Fitting a nanobody to a helical surface of mixed chemistry

A helical surface that mixes leucine and alanine with glutamine, histidine and acidic residues poses an awkward problem. A binder has to cover the nonpolar side chains while leaving their polar neighbours either water or a hydrogen-bonding partner. Here that surface belonged to a helicase associated domain-containing protein from Streptomyces, and the binder was a nanobody.

The target sequence: MKPLETPSPAPAVARTKGPSKAQTAFQRGLAALTQWIEREGDRPVPRKAAMILPDGTETKLGIWYSNIKQRRDKLDQQQLDALRHLGVEWE

The starting nanobody: EVQLVESGGGLVQPGRSLTLSCAASGFTGIGLKAGWYRQAPGKQRELVAAIIGRRTKYIDSVRGRFTISRDNAKNSIYLQMNSLRPEDTALYYCARTSLDLGLLKIYEFWGQGTQVTVSS

Co-folded model of the target and the binder:
């Protein structure tokens, strides 16, 4: 980690074709996982967990979490970094 | 604008205690990961303690003496430093990260540091 690094503004490179279905599902899963951690702390995510996102829709967090763990070696670095930020560490 | 404001540093005698505070404002996105780092003169900045959600992590030289904590209502993190030693003398920095879900990007923010000096 660089010492004294100022905050980086990170304007996104615009996506011209819209998010893929998989990318949107991942971001929804992250939102649900965030709600879980804020409410439940370190408790394991049960398979049946479901969360209502702020837009009123349901995400089946337990199934989503199990699926990304099973496919963790297919996640890109950006996805892995986001999960690590939330405290998910698979060695 | 994100701001991190550290406070609580000072000059103390060995064996005494200090509590460092880091108040955050202007954060957007998810900010579960935070930590305290320190840099002594002539040395590289090193992690001292980190908190991710409710999990804490410490380097060996401070384990049992320092405690990191978080108060979500005040959007603040703290470092309780007990049994201070001259080797703890350093500029202490608060660092926090923010995850932007739309971009899947992690941003790091640092305070300007608060000096802790442990000397007779």
């Amino acid at each position: 980690m660089k010492p004294l690094e100022t905050p980086s503004p990170a304007p996104a490179v615009a996506r011209t074709k819209g998010p893929s279905k998989a990318q949107t599902a991942f971001q929804r899963g992250l939102a649900a996982l965030t709600q879980w951690i804020e409410r439940e702390g370190d408790r394991p995510v049960p398979r049946k967990a479901a969360m209502i996102l702020p837009d009123g829709t349901e995400t089946k967090l337990g199934i989503w979490y199990s699926n990304i763990k099973q496919r963790r070696d297919k996640l890109d670095q950006q996805q892995l970094d986001a999960l690590r930020h939330l405290g998910v560490e698979w060695e | 604008e994100v701001q991190l404001v550290e406070s609580g540093g000072g000059l103390v005698q060995p064996g005494r205690s200090l509590t460092l505070s880091c108040a955050a404002s202007g954060f957007t996105g998810i900010g579960l990961k935070a930590g305290w780092y320190r840099q002594a003169p002539g040395k590289q900045r090193e992690l001292v303690a980190a908190i991710i959600g409710r999990r804490t992590k410490y380097i060996d030289s401070v384990r049992g003496r320092f405690t990191i904590s978080r108060d979500n209502a005040k959007n603040s993190i703290y470092l309780q430093m007990n049994s201070l030693r001259p080797e703890d003398t350093a500029l202490y920095y608060c660092a926090r990260t923010s995850l932007d879900l739309g971009l899947l990007k992690i941003y790091e923010f640092w305070g300007q540091g608060t000096q802790v000096t442990v000397s007779s």

Every structure and effect on binding below is a computed estimate, presumably reasonable but never measured. Residues are numbered sequentially along each chain, without an antibody numbering scheme. Each step was made from, and compared with, the parent sequence, meaning the best design up to that point.

Step 1 combined I106Q and E108L in the binder's CDR3 loop, and the complex was predicted to weaken. Ile106 had rested against target Asp81 and His85, and Glu108 against target Met1. The variant could not be placed reliably on the target, so neither substitution could be singled out.

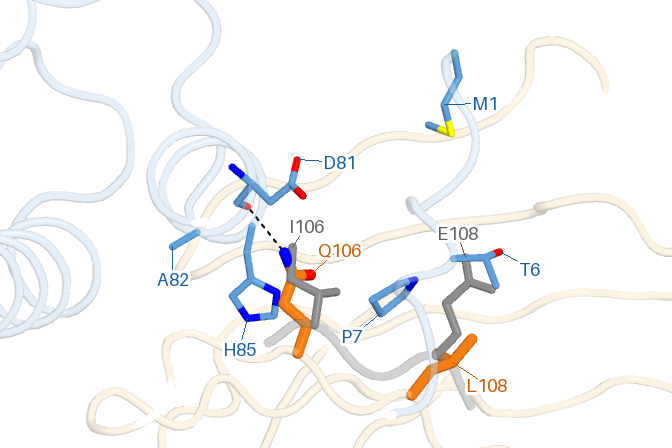
I106Q and E108L are shown near target Met1, Asp81 and His85, with old side chains in gray, new ones in orange and target residues in blue. Dashes in these pictures mark polar contacts in a single prediction; the text follows the consensus of the predictions, so the two can differ.

In step 2, the L101T, Y107W and E108L variant was expected to be less able to bind. In CDR3, Leu101 had covered target Leu30 and Ala31, while Tyr107 lay against target Ala10. A small, polar threonine may have suited the Leu30 patch poorly, but no dependable model of the complex emerged to confirm it.

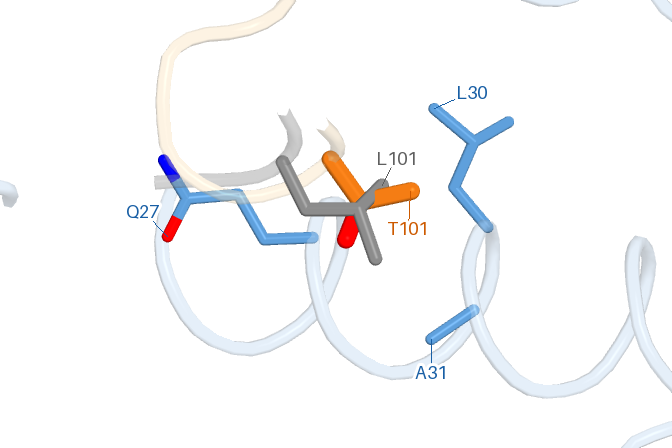
L101T is shown with target Gln27, Leu30 and Ala31.

The predicted effect of L101V and G102D in step 3 was neutral, so the parent sequence stayed. Val101 still covered target Leu30 and Ala31 but lacked leucine's backbone hydrogen bond to target Gln27, which binder position 102 only grazed before and after. The binder shifted, and its Arg55 lost a salt bridge to target Asp42. New packing of binder Leu99 against target Leu30 may have compensated.

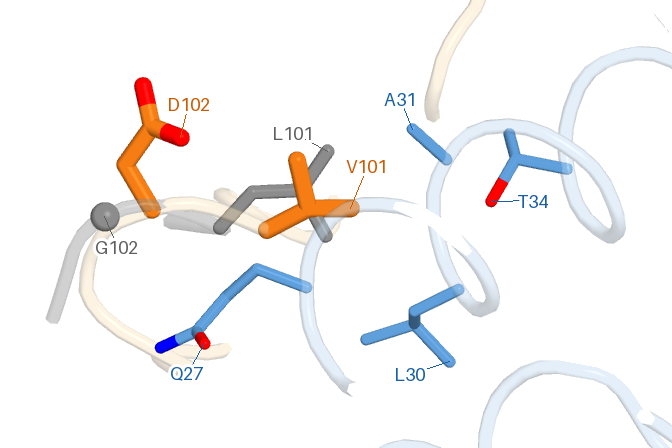
L101V and G102D are shown with target Gln27, Leu30, Ala31 and Thr34.

With R55E in CDR2 and L103N in CDR3, the modelled complex of step 4 held about as well as before, and neither was kept. Glu55 put a negative charge beside target Asp42 in place of the salt bridge, which suggested that the bridge was dispensable here. Asn103 retained the hydrogen bond to target Gln78, a backbone interaction that need not depend on the side chain.

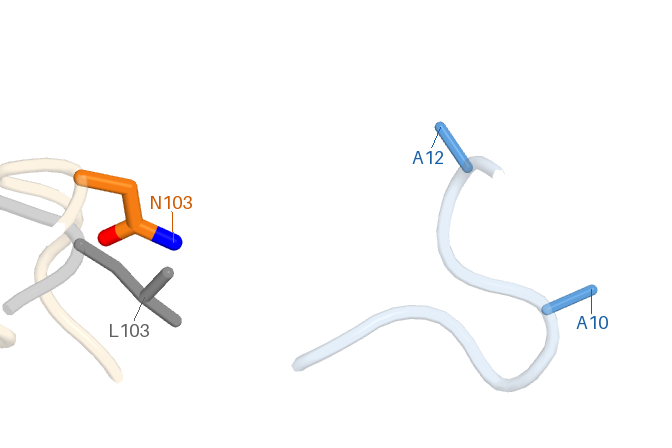
L103N is shown with target Ala10 and Ala12.

In step 5, R54Y, T97K and E108L were predicted to leave the nanobody far better able to bind, and this variant became the parent sequence. In CDR2, Tyr54 lay against target Gly41 as arginine had. In CDR3, Lys97 gave up threonine's hydrogen bond to target His85, and Leu108 had no lasting contact. As the binder shifted, its Leu101 gained packing on target Gln27, while its Leu99 and Ile106 drew away from target Leu86 and His85, respectively. These contacts did not explain so large a gain.

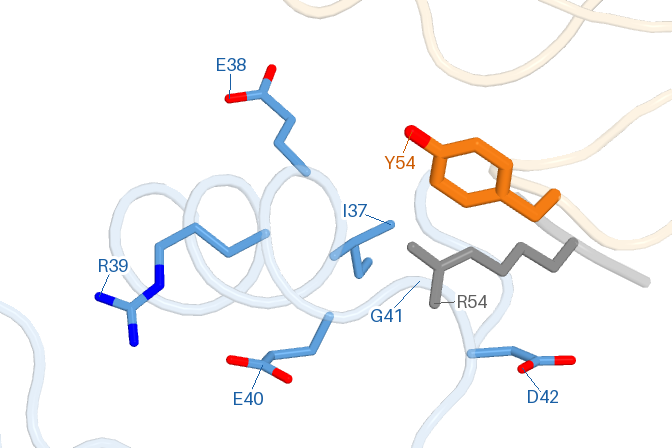
R54Y is shown with the target stretch from Ile37 to Asp42.

The computed effect of I52T and L99G in step 6 was a large reduction in binding. Ile52 in CDR2 had only skimmed target residues Arg84 to Gly87, whereas Leu99 in CDR3 had sat against target Ala82 and His85. Glycine removes that side chain and loosens the loop, a plausible cause, though the variant gave no trustworthy bound arrangement to inspect.

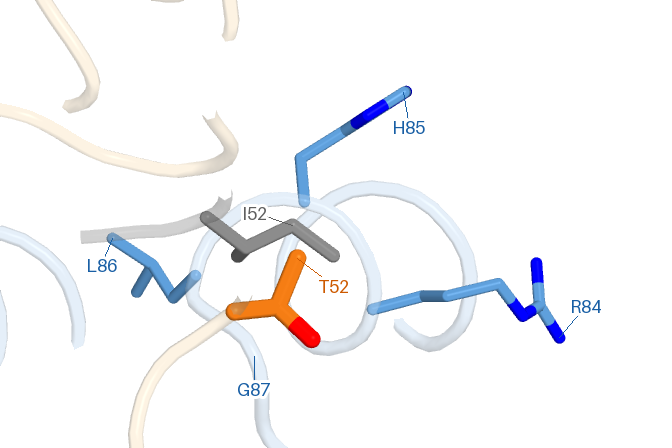
I52T is shown with target Arg84, His85, Leu86 and Gly87.

Owing to I30R and L108E in step 7, the complex was predicted to weaken sharply. Arg30 in CDR1 kept isoleucine's packing on target Thr34 and its backbone hydrogen bond to target His85, and binder position 108 still had no stable partner. Elsewhere, binder Lys33 lost its packing on target His85, as did binder Leu101 on target Gln27. A charge at binder position 30 may have been costly to bury, but its share of the loss was unclear.

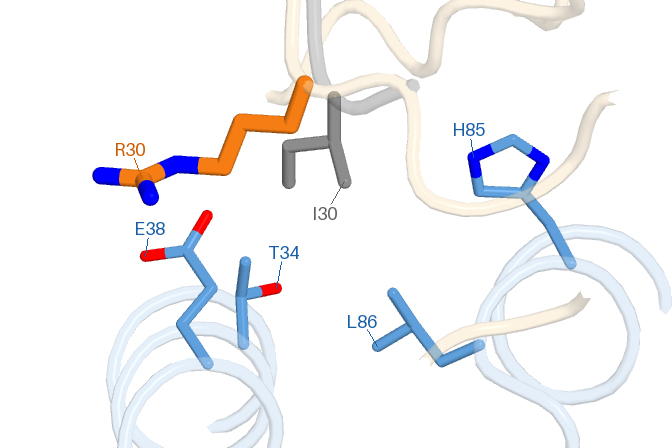
I30R is shown with target Thr34, Glu38, His85 and Leu86.

The I30L, L32H and S98T variant of step 8 was expected to bind far less well. In CDR1, the new leucine still reached target Thr34 but lost the backbone bond to target His85. His32 kept leucine's contact with target Leu86 but not with target Ile37, and position 98 in CDR3 remained peripheral. Altered branching and a more polar ring probably fitted this largely nonpolar patch less closely.

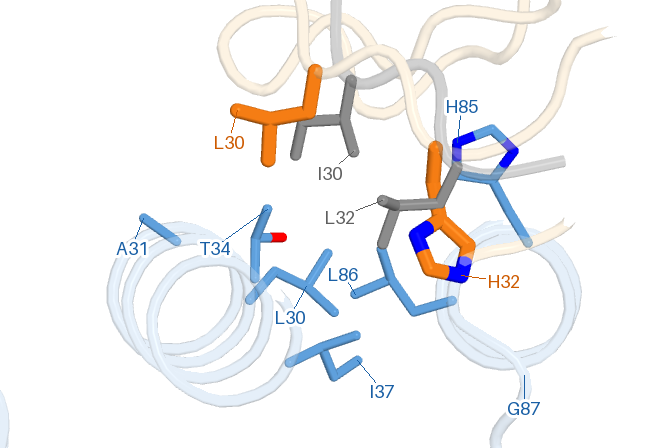
L32H and I30L are shown with target Thr34, Ile37, His85 and Leu86.

In step 9, the modelled effect of I30Y, Y54R and K97L was a steep drop in binding. Binder Ile30 had engaged target Thr34 and His85, Tyr54 had met target Gly41, and Lys97 had hardly reached the target. Tyrosine may have been too bulky for position 30, but the variant's placement was too uncertain to tell.

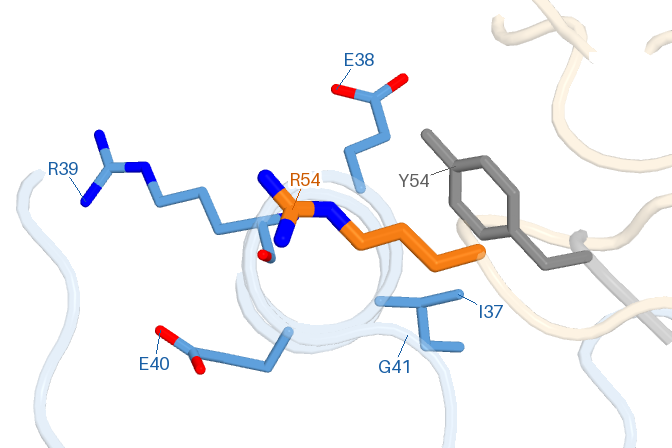
Y54R is shown with the target stretch from Ile37 to Gly41.

With R55G and L101F in step 10, the predicted complex became much weaker. Gly55 lost arginine's hydrogen bond to the backbone of target Gly87. The larger Phe101 extended to target Thr34, while binder Ile30 left target Thr34 and His85 for Glu38, and binder Leu32 came off target Leu86. The ring may have crowded CDR1 out of position.

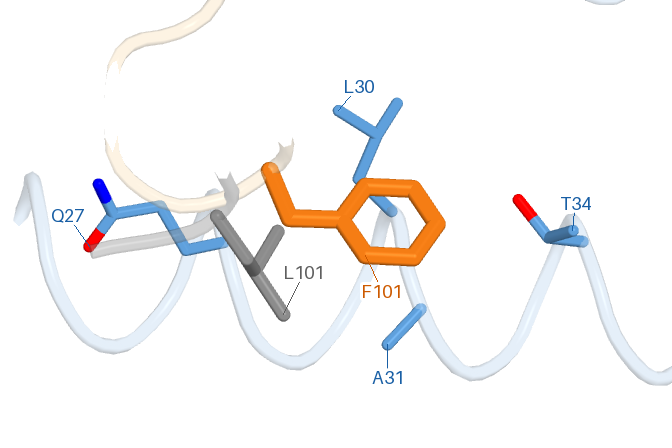
L101F is shown with target Gln27, Leu30, Ala31 and Thr34.

In step 11, I30V, L101V and L104G were computed to leave the nanobody far less able to bind. All three trimmed nonpolar side chains at the interface, and no reliable bound structure resulted. Leu104 in CDR3 had nestled against target Phe26, Gln27 and Gln78. Since L101V was tolerated in an earlier parent sequence, suspicion fell more on the other two substitutions, or on the combined loss of bulk.

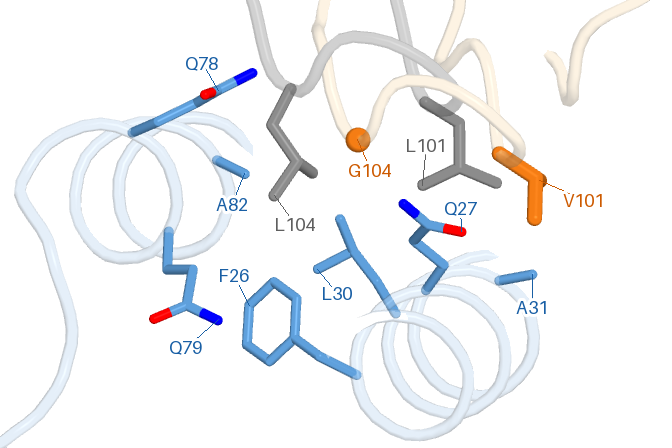
L104G and L101V are shown with target Phe26, Gln27, Leu30 and Gln78.

The expected effect of G53A and L101F in step 12 was a large reduction in binding. Ala53 in CDR2 only brushed target Ile37, as glycine had. Phe101 again reached target Thr34, and binder Ile30 again lost its backbone bond to target His85. The repetition supported the crowding explanation, although phenylalanine was never tested alone.

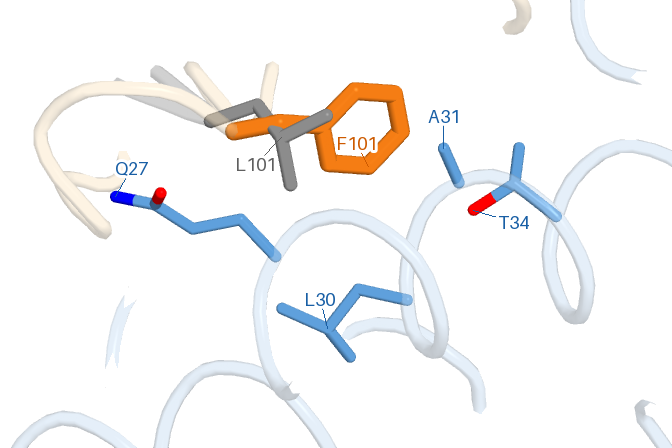
L101F is shown beside target Gln27, Leu30, Ala31 and Thr34.

Owing to L108Y alone, the modelled complex weakened in step 13. Neither side chain held a persistent contact with the target, and the only gain was packing of binder Arg55 on target Gly87. The contacts left the preference for leucine unexplained, though it could reflect how CDR3 folds against the nanobody itself.

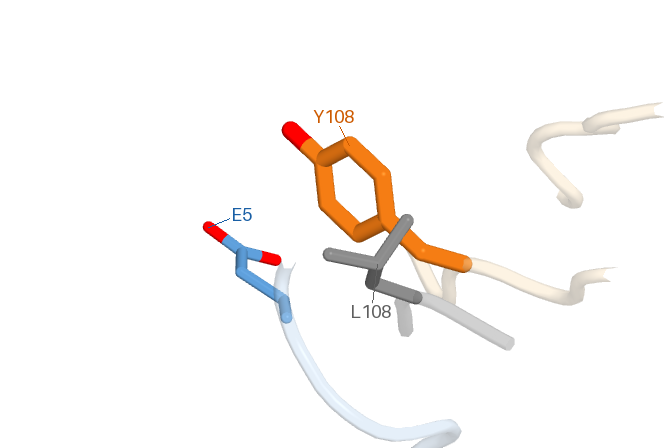
L108Y is shown with target Glu5.

The Y54G and L103S variant of step 14 was predicted to be better able to bind, and it became the parent sequence. Gly54 gave up tyrosine's packing on target Gly41, while Ser103 preserved the backbone bond to target Gln78. The binder resettled, bringing its Leu32 onto target Thr34 and its framework Asn72 onto target Glu38, at the cost of some CDR3 packing on target Ala31 and Gln27. Smaller side chains may have allowed a better overall fit.

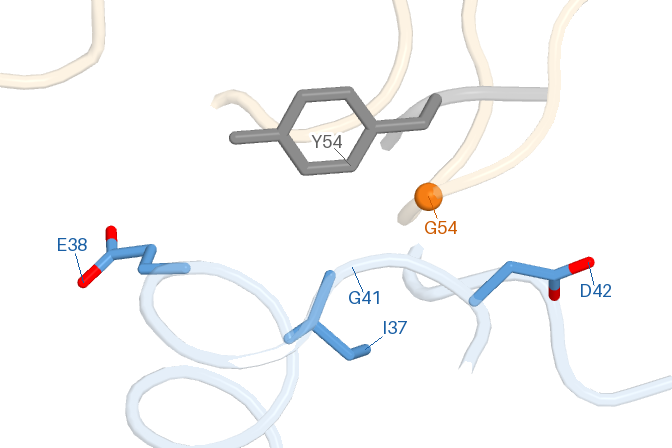
Y54G is shown with target Ile37, Glu38, Gly41 and Asp42.

In step 15, the computed effect of Y107F was a severe reduction in binding. Tyr107 in CDR3 had made only glancing contact with target Pro11, yet without its hydroxyl the binder could not be positioned with any certainty. Target contacts did not account for this, and the hydroxyl may instead have supported the loop's shape.

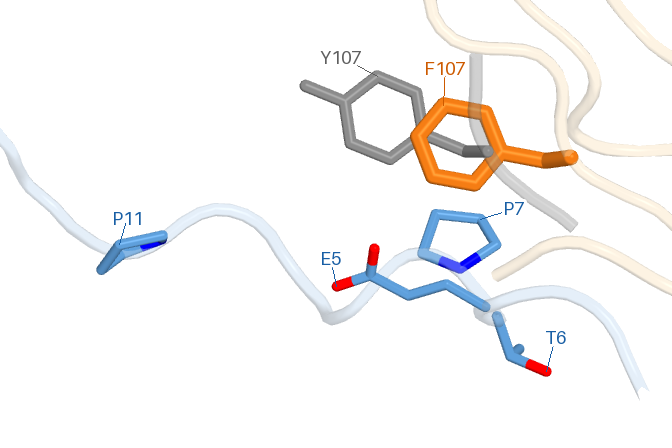
Y107F is shown with target Glu5, Thr6, Pro7 and Pro11.

Owing to I106Q in step 16, the complex was predicted to strengthen, and the substitution was kept. Ile106 had simply leaned on target Asp81. Gln106 formed hydrogen bonds to that residue's backbone and to target His85, and also packed against the histidine, which gained a backbone hydrogen bond with binder Lys33. An amide, able to both donate and accept hydrogen bonds, apparently suited this polar edge. The same substitution had fared worse alongside E108L in step 1, so its benefit probably depended on the intervening changes.

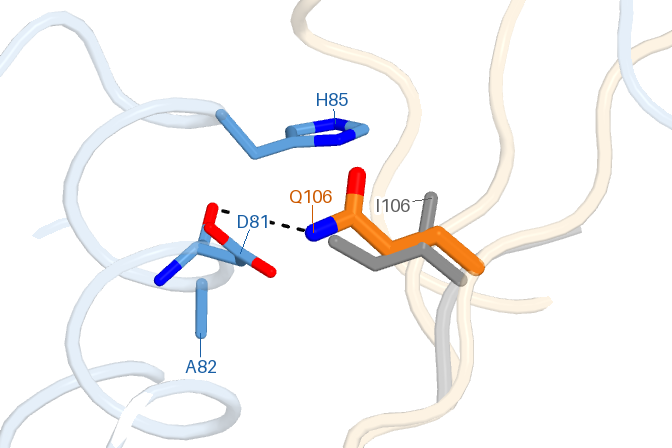
I106Q is shown with target Asp81, Ala82 and His85.

That variant was the best overall, with a confidently modelled interface and far better predicted binding than the start, from which it differed by R54G, T97K, L103S, I106Q and E108L.

Its sequence: EVQLVESGGGLVQPGRSLTLSCAASGFTGIGLKAGWYRQAPGKQRELVAAIIGGRTKYIDSVRGRFTISRDNAKNSIYLQMNSLRPEDTALYYCARKSLDLGSLKQYLFWGQGTQVTVSS

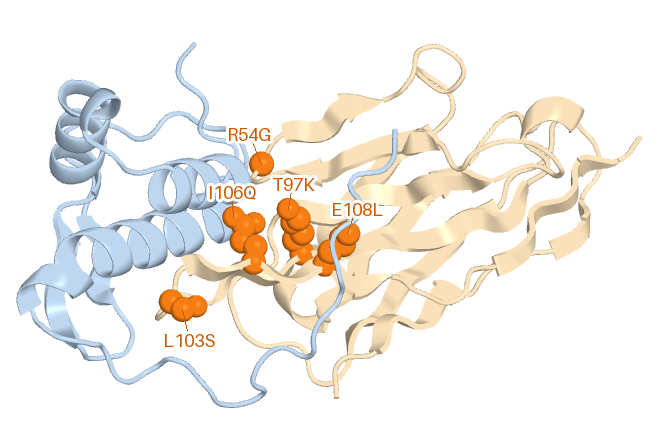
The whole final complex is shown with the target in pale blue, the binder in pale orange and the side chains that differ from the start as orange spheres.

For this target, the predictions favored medium-sized aliphatic side chains across the helices. Binder Ile30 and Leu32 covered the patch at target Thr34 and Ile37. In CDR3, Leu99 met target Ala82 and His85, Leu101 met target Gln27 and Leu30, and Leu104 met target Phe26, Gln27, Gln78 and Gln79. Target His85 was the polar hub, hydrogen bonded to the CDR1 backbone and to binder Gln106.

Around that core, the favored binder had small residues at 54 and 103, tyrosine at 107 and leucine at 108. Its Lys97 and Arg55 formed salt bridges with target Glu5 and Asp42, respectively, although the latter had seemed dispensable earlier. The clearest things to avoid in the binder were phenylalanine at 107 and tyrosine at 108. On the less direct evidence of combined substitutions, the predictions also disfavored replacing Ile30, histidine at 32, threonine or phenylalanine at 101, and glycine at 99 or 104.